# Designing a nanobody against an Exiguobacterium flagellar protein

The site on this Exiguobacterium flagellar protein mixes hydrophobic side chains with acidic and basic ones across helices and loops. A binder has to cover the nonpolar surface without stranding charged groups away from water. The structures and binding effects described here are computed, not measured.

Target sequence: MDVLNCKTCGKLFVRQSSDLCVDCIRKDHTDFEKVREFLRERRKVRTSPVDVEMTIGVKKENVYRYIKEGRLLISEISQMEIMCESCGKPSRDGTICAECREKLRRDLAQAMLDSSAPSKPRTYRT

Starting nanobody: EVQLVESGGGLVQAGGSLRLSCVASGITLSGSWLAWYRQPPGNERDWVATIQDSTTYYADSVKGRFTVSRDNAKNTLYLQMNSLEPEDTATYYCWDLGNKIWGQGTLVTVSS

Predicted structure:
Amino acid sequence: MDVLNCKTCGKLFVRQSSDLCVDCIRKDHTDFEKVREFLRERRKVRTSPVDVEMTIGVKKENVYRYIKEGRLLISEISQMEIMCESCGKPSRDGTICAECREKLRRDLAQAMLDSSAPSKPRTYRT
Amino acid sequence: EVQLVESGGGLVQAGGSLRLSCVASGITLSGSWLAWYRQPPGNERDWVATIQDSTTYYADSVKGRFTVSRDNAKNTLYLQMNSLEPEDTATYYCWDLGNKIWGQGTLVTVSS
């Protein structure tokens, strides 16, 4: 019988199948349903994950997690003003905006090219 | 011109009750998502309660003691606070999602 501290609230509980206690699992489910209800019933107001937190008290980190996990419908997400986790500016699709995704792709491609190039010292200017 | 104004705060002994009001001017609260927050001295703002139409949500720390409501005719949001505890001491703010604005706050002090 495993007795653990819940990773979210720190409470001692008997582990069954999760590192979270029953209360924290139930709270996360309740929070998720609140977010869905909020997104379905808001009108004319563009909202971000920060606005969700400000309005119904669900942490914006959880709202971003629900988006990343694909738990929210496209119709729910499309009405949300999502901020890029990389640059902080509005993102049209996903939690990382298209510009930042492009920059990351270019940076990775350049890193792969640099790792295969002949080694030469670089002059560093100040 | 467009603002939310909280009132009803004050000094009350533990176990007592207060009713807070948030009056909107220059905007209509009907149909909006509305929330109460509180900021204890030296701490961050914490969510307290939310109302949309007849649906209400409460933070665990206030369930059963606080009731959020509104009067559309008076364009006013209310927070009824019962069984107050010293830990409820804070500046209370209202939030209107429709216009994304805060009120100015009203101080509640609960003495033991």
């Amino acid at each position: 019988m495993d007795v653990l501290n819940c990773k979210t609230c720190g409470k001692l509980f008997v582990r069954q199948s999760s590192d979270l206690c029953v209360d924290c699992i139930r709270k996360d489910h309740t929070d998720f349903e609140k977010v869905r209800e909020f997104l379905r019933e808001r009108r004319k107001v563009r909202t971000s994950p920060v606005d969700v937190e400000m309005t119904i008290g669900v942490k914006k980190e959880n709202v971003y997690r629900y988006i990343k996990e694909g738990r929210l419908l496209i119709s729910e997400i499309s009405q949300m003003e999502i901020m890029c986790e990389s640059c902080g500016k509005p993102s049209r699709d996903g939690t990382i905006c298209a510009e930042c995704r492009e920059k990351l792709r270019r940076d990775l491609a350049q890193a792969m090219l640099d790792s295969s190039a002949p080694s030469k010292p670089r002059t560093y200017r100040t | 011109e467009v603002q939310l104004v909280e009132s009803g705060g004050g000094l009350v002994q533990a176990g007592g009750s207060l009713r807070l009001s948030c009056v909107a001017s220059g905007i209509t609260l009907s149909g909006s998502w509305l929330a109460w927050y509180r900021q204890p001295p030296g701490n961050e703002r914490d969510w307290v309660a939310t109302i949309q139409d007849s649906t209400t949500y409460y933070a665990d720390s206030v369930k059963g003691r606080f009731t959020v409501s509104r009067d559309n005719a008076k364009n006013t949001l209310y927070l009824q606070m019962n069984s107050l505890e010293p830990e409820d001491t804070a500046t209370y703010y209202c939030w209107d999602l429709g216009n994304k604005i805060w009120g100015q706050g009203t101080l509640v002090t609960v003495s033991s």

Numbering runs sequentially along each chain, not by an antibody scheme. At the start, the binder's framework residues Tyr37, Trp47 and Trp102 lie along the target between Glu53 and Gly57. In its binding loops, Trp33 (CDR1) covers target Phe38, Glu41, Thr55 and Ile56, Tyr57 (CDR2) meets target Lys34 and Glu37, and Trp95 (CDR3) rests on target Met54 and Thr55. Each variant is built from the incumbent, the best design so far, and compared with it.

## Variant 1

With asparagine in place of Leu97 and tyrosine in place of Lys100, modelled binding moves sharply downward. In the incumbent's CDR3, Leu97 lies against target Phe38, Thr47, Asp51 and Thr55, while binder Lys100 forms a salt bridge with target Asp51. The variant cannot be placed reliably, perhaps because it gives up nonpolar contact and charge pairing together.

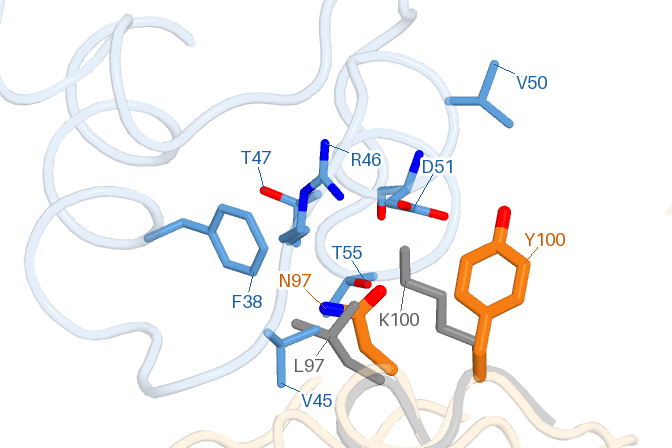
Asparagine in place of Leu97 and tyrosine in place of Lys100 (old side chains gray, new orange), overlaid on the earlier pose near target Phe38, Thr47 and Asp51 (blue). These views use one predicted model apiece and draw its polar contacts as dashes; only those that persist from model to model count as bonds in the text.

## Variant 2

Phenylalanine in place of Trp33, aspartate in place of Thr50 and isoleucine in place of binder Thr55 give worse predicted binding than the incumbent. Binder Thr50 hydrogen-bonds to the backbone of target Thr55, so aspartate there may bury an unpaired charge. No dependable pose is available to check this.

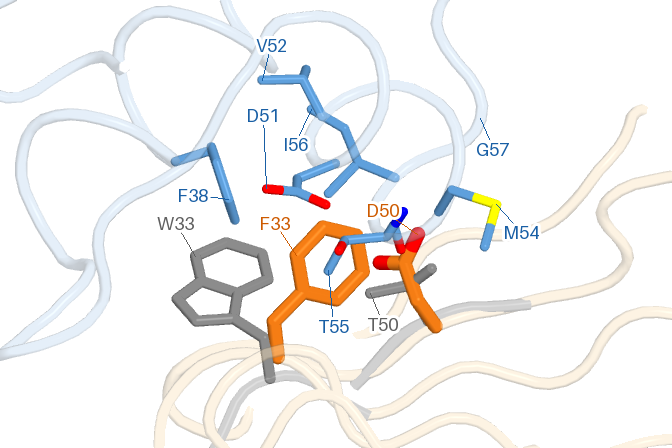
Phenylalanine in place of Trp33 and aspartate in place of Thr50, overlaid on the earlier pose near target Phe38, Thr55 and Ile56.

## Variant 3

The takeaway for arginine in place of Ser54, phenylalanine in place of Tyr57 and serine in place of Gly98 is that predicted binding improves. Lacking tyrosine's hydroxyl, Phe57 loses a hydrogen bond to target Glu37 but settles against target Lys34, Glu37 and Ile56. Binder Trp33 and Thr55 gain hydrogen bonds to target Glu41 and Glu37, respectively. The new Arg54 and Ser98 make no lasting contact, so the ring is a plausible but unproven cause. All three substitutions carry forward.

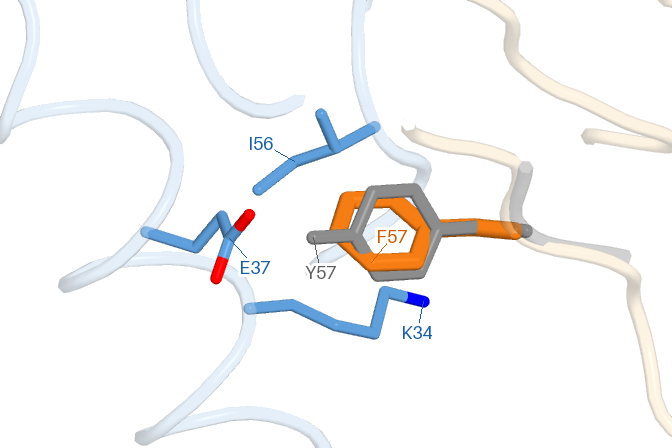
Phenylalanine in place of Tyr57, beside target Lys34, Glu37 and Ile56.

## Variant 4

Valine in place of Ala35 and leucine in place of Phe57 register a drop in predicted affinity. Binder Val35 meets target Thr55, but of the ring's partners Leu57 keeps only target Ile56, and the hydrogen bonds just gained disappear. Leucine may lack the breadth to span this patch.

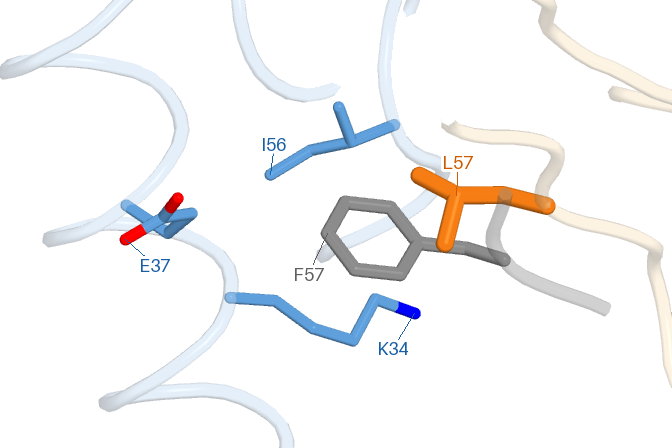
Leucine in place of Phe57, beside target Lys34, Glu37 and Ile56.

## Variant 5

The binder receives isoleucine in place of Thr55, leucine in place of Phe57 and asparagine in place of Leu97, and the computed outcome is a steep decline. These remove a hydroxyl bonded to target Glu37, the ring beside it and nonpolar cover for target Phe38. No trustworthy pose emerges, and the effects cannot be separated.

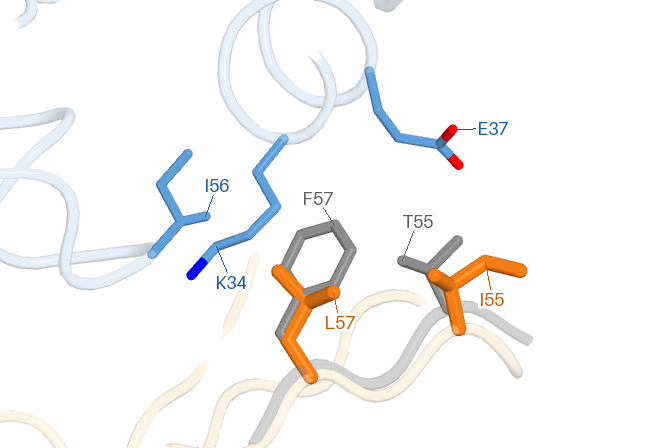
Leucine in place of Phe57 and isoleucine in place of binder Thr55, overlaid on the earlier pose near target Lys34, Glu37 and Ile56.

## Variant 6

Proline in place of Thr28 and glycine in place of Leu34 are expected to make a better binder than the incumbent. Neither CDR1 position steadily touches the target before or after, although binder Thr50 now reaches target Ile56. Proline restricts a backbone and glycine frees it, so loop shape may matter, but the contacts explain little. Both substitutions are kept.

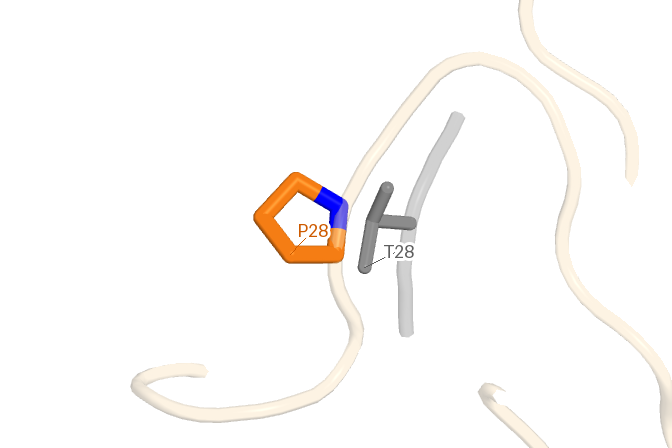
Proline in place of Thr28, with no target residue near enough to draw.

## Variant 7

With valine in place of Ala35 and leucine in place of Phe57 on the new incumbent, modelled binding moves far downward. Leu57 again holds only target Ile56, letting go of target Lys34 and Glu37. The hydrogen bonds from binder Trp33 and Thr55 vanish, as does the new contact made by binder Thr50.

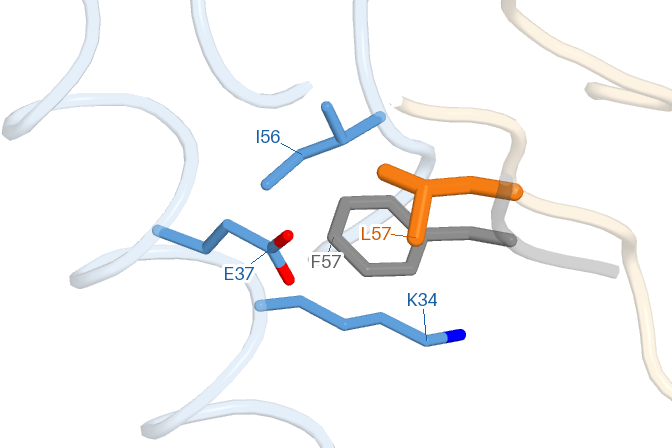
Leucine in place of Phe57, with target Lys34, Glu37 and Ile56.

## Variant 8

Against the incumbent, valine in place of Gln52 with leucine in place of Phe57 is computed to be much worse. Valine cannot reproduce the glutamine's hydrogen bond to target Glu41, and the pose becomes uncertain. The missing ring is also a suspect, given the earlier leucine variants.

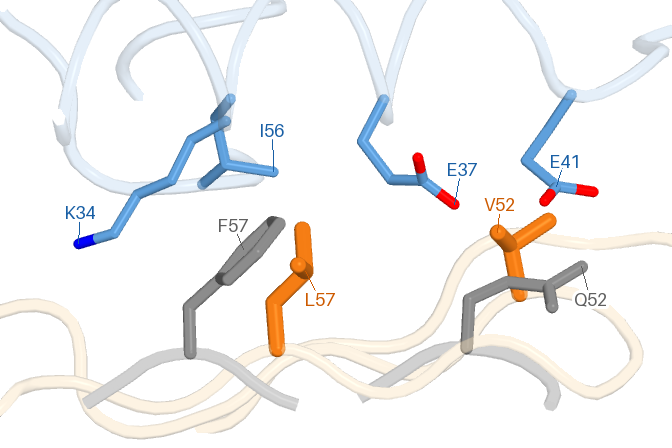
Valine in place of Gln52 and leucine in place of Phe57, near target Lys34, Glu37, Glu41 and Ile56.

## Variant 9

For aspartate in place of Trp33, asparagine in place of binder Thr55 and proline in place of Phe57, the upshot is that predicted binding deteriorates. Asp33 forms a salt bridge with target Arg43, and Asn55 preserves the hydrogen bond to target Glu37. Pro57 makes no stable contact, which may be the main cost.

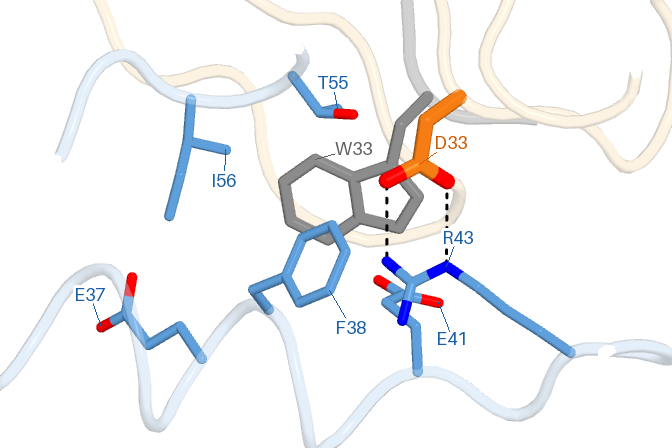
Aspartate in place of Trp33, near target Phe38, Glu41, Arg43 and Thr55.

## Variant 10

Valine in place of Thr50 and glycine in place of Gln52 register a rise in predicted affinity. Valine, similar in shape to threonine, still sits against target Thr55 and Ile56, while binder Trp47 takes over the hydrogen bond to the target Thr55 backbone. Gly52 only grazes target Glu41, which now bonds to the backbone of binder Asp53. Some hydrogen bonds are lost elsewhere, but removing the glutamine may let CDR2 fit more closely. Both substitutions carry forward, and neither can be credited alone.

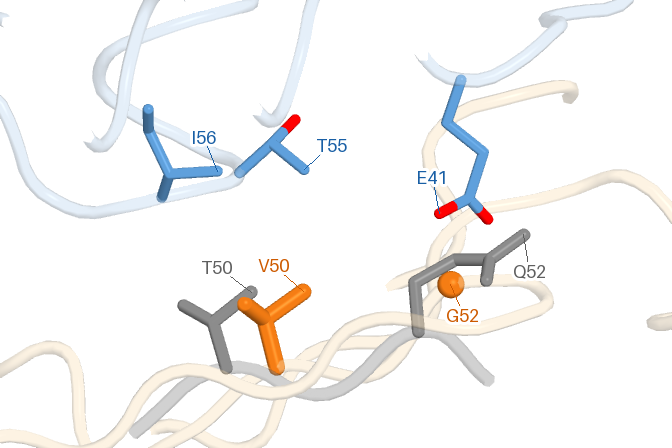
Valine in place of Thr50 and glycine in place of Gln52, near target Glu41, Thr55 and Ile56.

## Variant 11

The binder takes aspartate in place of Trp33 and valine in place of Phe57, and modelled binding declines. Asp33 pairs with target Arg43 but leaves target Phe38 and sits near the like charge of target Glu41. Val57 reaches only target Lys34, suggesting it is too small to replace the ring.

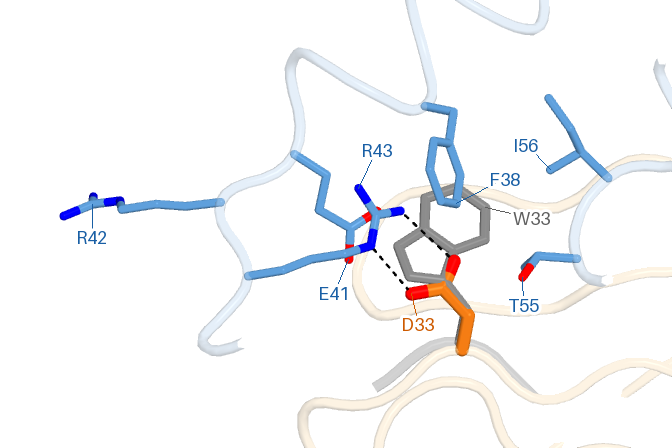
Aspartate in place of Trp33, with target Phe38, Glu41 and Arg43.

## Variant 12

Threonine in place of Pro28 and leucine in place of Phe57 are expected to make a far poorer binder. The nanobody adopts another pose, with Leu57 against target Arg101. Binder position 28 has no steady contact either way, so losing the ring may be what unsettles the original arrangement.

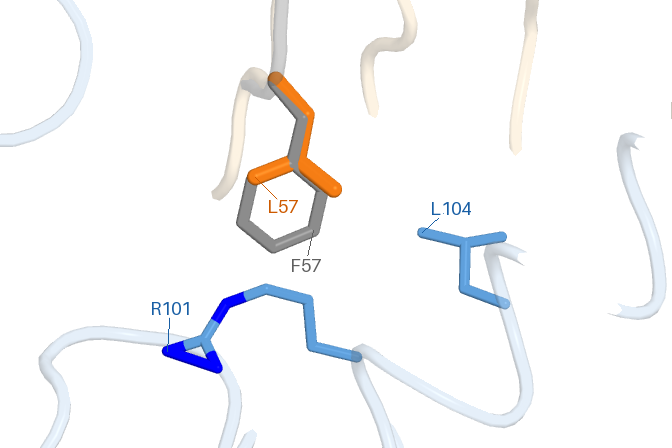
Leucine in place of Phe57 near target Arg101 and Leu104, with the old binder overlaid on the new pose.

## Variant 13

With tyrosine in place of Gly31, leucine in place of binder Thr55 and isoleucine in place of Leu97, modelled binding moves downward. Tyr31 finds no steady partner, and Leu55 trades a hydrogen bond to target Glu41 for contact with target Glu37. Ile97 keeps target Phe38 but exchanges target Thr47 and Asp51 for Arg42 and Thr55. Either the lost hydroxyl or the altered branching could contribute.

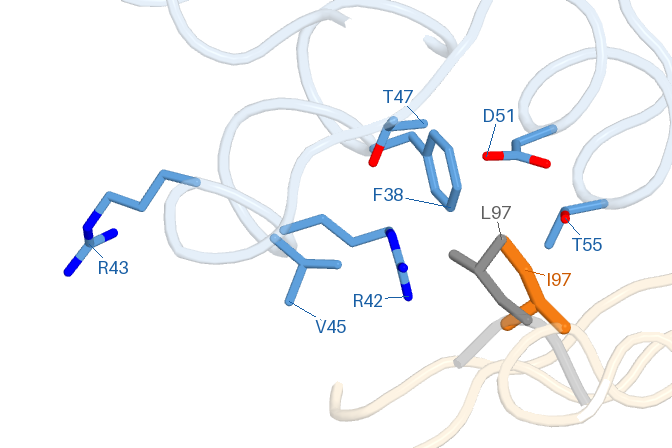
Isoleucine in place of Leu97, near target Phe38, Arg42, Thr47, Asp51 and Thr55.

## Variant 14

Asparagine in place of Pro28 with aspartate in place of Trp33 is computed to be about equivalent to the incumbent, which stays. Asn28 makes no steady contact. The salt bridge from Asp33 to target Arg43 may offset both the lost contact with target Phe38 and repulsion from target Glu41. This points to the loss of binder Phe57 as the likelier cost in variants 9 and 11.

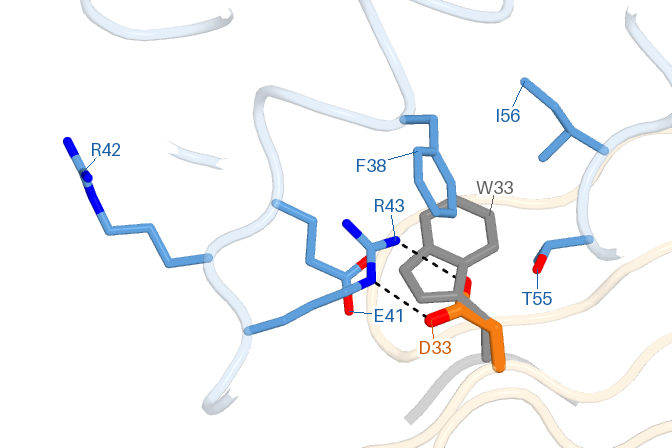
Aspartate in place of Trp33, among target Phe38, Glu41, Arg43 and Thr55.

## Variant 15

The takeaway for serine in place of Pro28 and arginine in place of both Leu97 and Lys100 is that predicted binding weakens. The pose changes: both arginines pair with target Asp107, and the salt bridge from this loop to target Asp51 is gone. A long, charged side chain probably fits poorly in leucine's spot beside target Phe38.

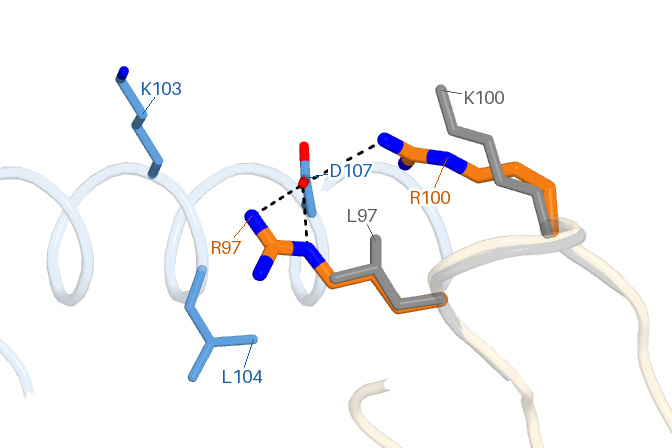
Arginine in place of Leu97 and Lys100 near target Lys103, Leu104 and Asp107, with the old binder overlaid on the new pose.

## Variant 16

Valine in place of Pro28, serine in place of binder Thr55 and lysine in place of Leu97 register a large fall in predicted affinity. A positive charge at binder position 97 again accompanies a different pose. Lys97 pairs with target Asp107 close to the like charge of target Lys103, and Ser55 bonds to target Glu85 and Thr95. These contacts apparently cannot make up for the original ones.

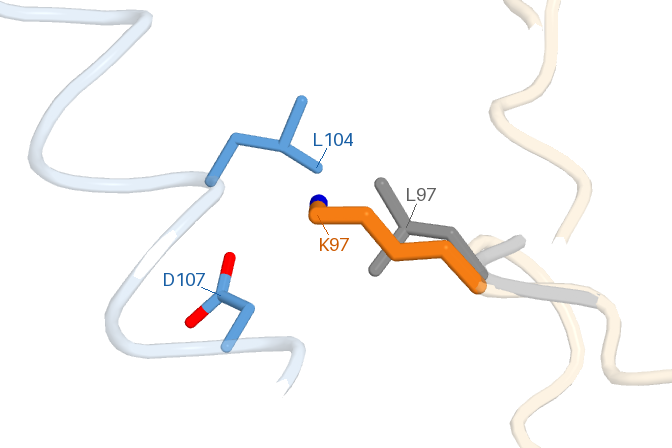
Lysine in place of Leu97 near target Leu104 and Asp107, with the old binder overlaid on the new pose.

## Variant 17

The binder receives glycine in place of Ala35 and phenylalanine in place of Gly52, and the computed outcome is a severe decline. Both original residues only brush the target, and the variant has no reliable pose. A bulky ring might crowd target Glu41, while the new glycine might loosen the binder's fold.

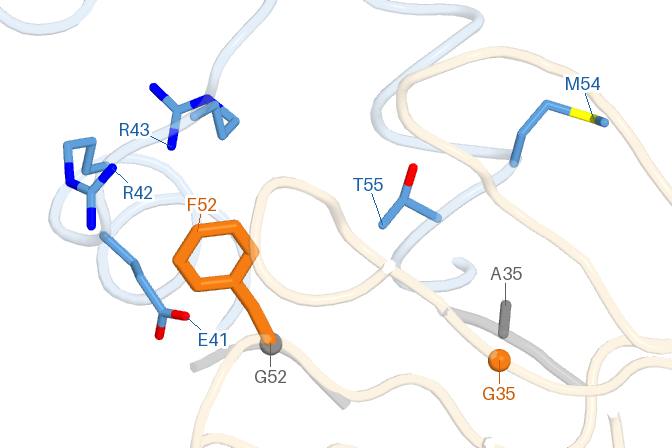
Glycine in place of Ala35 and phenylalanine in place of Gly52, overlaid on the earlier pose near target Glu41, Met54 and Thr55.

## Variant 18

Tyrosine in place of Phe57 and asparagine in place of Leu97 are expected to make a much poorer binder. Tyr57 loses contact with target Glu37. Asn97 hydrogen-bonds to target Thr55 but gives up target Thr47 and Asp51, and binder Thr55 loses its bond to target Glu41. Holding a polar amide against target Phe38 plausibly costs more in lost hydration than it returns.

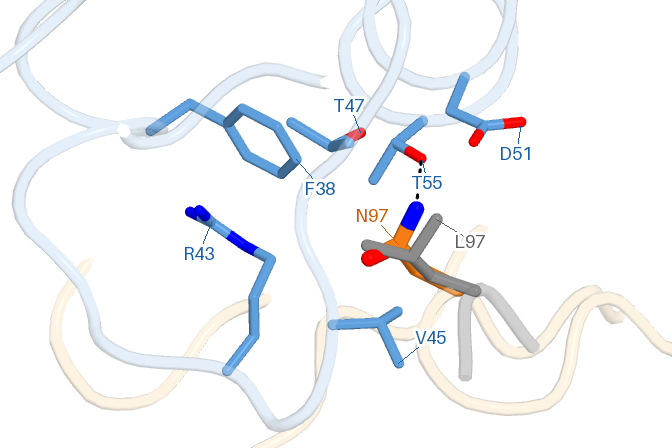
Asparagine in place of Leu97, near target Phe38, Thr47, Asp51 and Thr55.

## Variant 19

With serine in place of Gly31, isoleucine in place of binder Thr55 and glycine in place of Phe57, modelled binding moves steeply downward. Binder Ser31 and Gly57 have no steady partners, and Ile55 touches target Glu37 but loses the hydrogen bond to target Glu41. CDR2 probably suffers from losing its ring and a polar contact together.

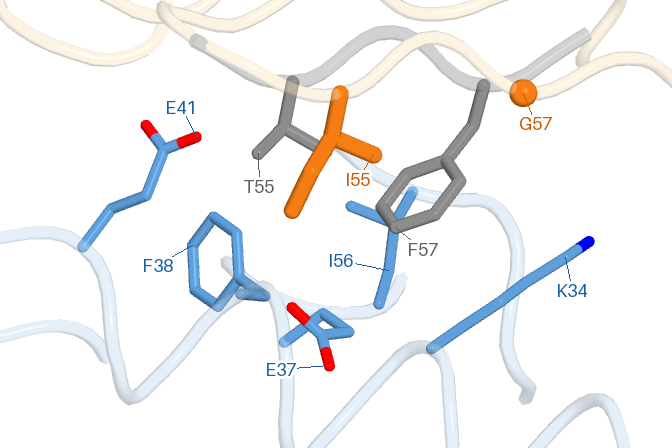
Isoleucine in place of binder Thr55 and glycine in place of Phe57, near target Lys34, Glu37, Glu41 and Ile56.

## What this target wants from a binder

The best design is variant 10, predicted to bind far better than the start, with moderate confidence in its interface. It carries Pro28, Gly34, Val50, Gly52, Arg54, Phe57 and Ser98.

Final sequence: EVQLVESGGGLVQAGGSLRLSCVASGIPLSGSWGAWYRQPPGNERDWVAVIGDRTTFYADSVKGRFTVSRDNAKNTLYLQMNSLEPEDTATYYCWDLSNKIWGQGTLVTVSS

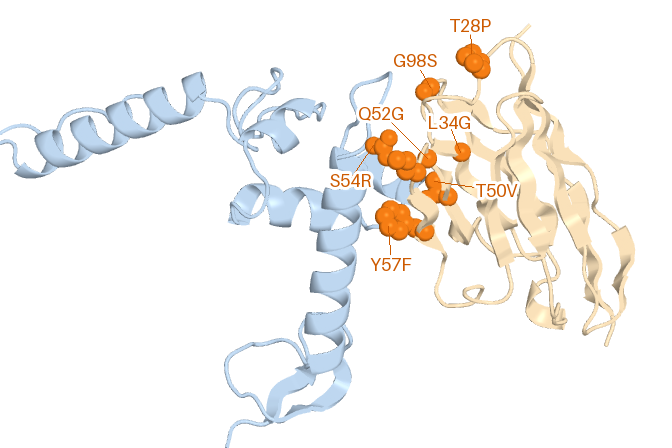
The final complex, with the target pale blue, the binder pale orange and side chains that differ from the start as orange spheres.

The predictions favor two hydrophobic anchors on the binder: Phe57 across target Lys34, Glu37 and Ile56, and Leu97 against target Phe38, Thr47 and Asp51. Every variant replacing either fares worse, although always alongside other substitutions. Binder Tyr37, Trp47, Trp95 and Trp102 provide aromatic cover from target Met54 to Gly57, but alternatives there are untested.

Around these, the favored binder has a small nonpolar Val50, a compact Gly52, a polar Thr55 bonding to target Glu41, and Lys100 pairing with target Asp51. Binder position 33 appears more permissive, accepting tryptophan or an aspartate that reaches target Arg43.

The predictions argue against smaller, nonaromatic residues at binder position 57 and polar or charged ones at 97. More tentatively, they disfavor charge at 50, an aromatic ring at 52 and hydrophobic replacements at 55. A new salt bridge is no assurance of better predicted binding, especially when the anchors are lost with it.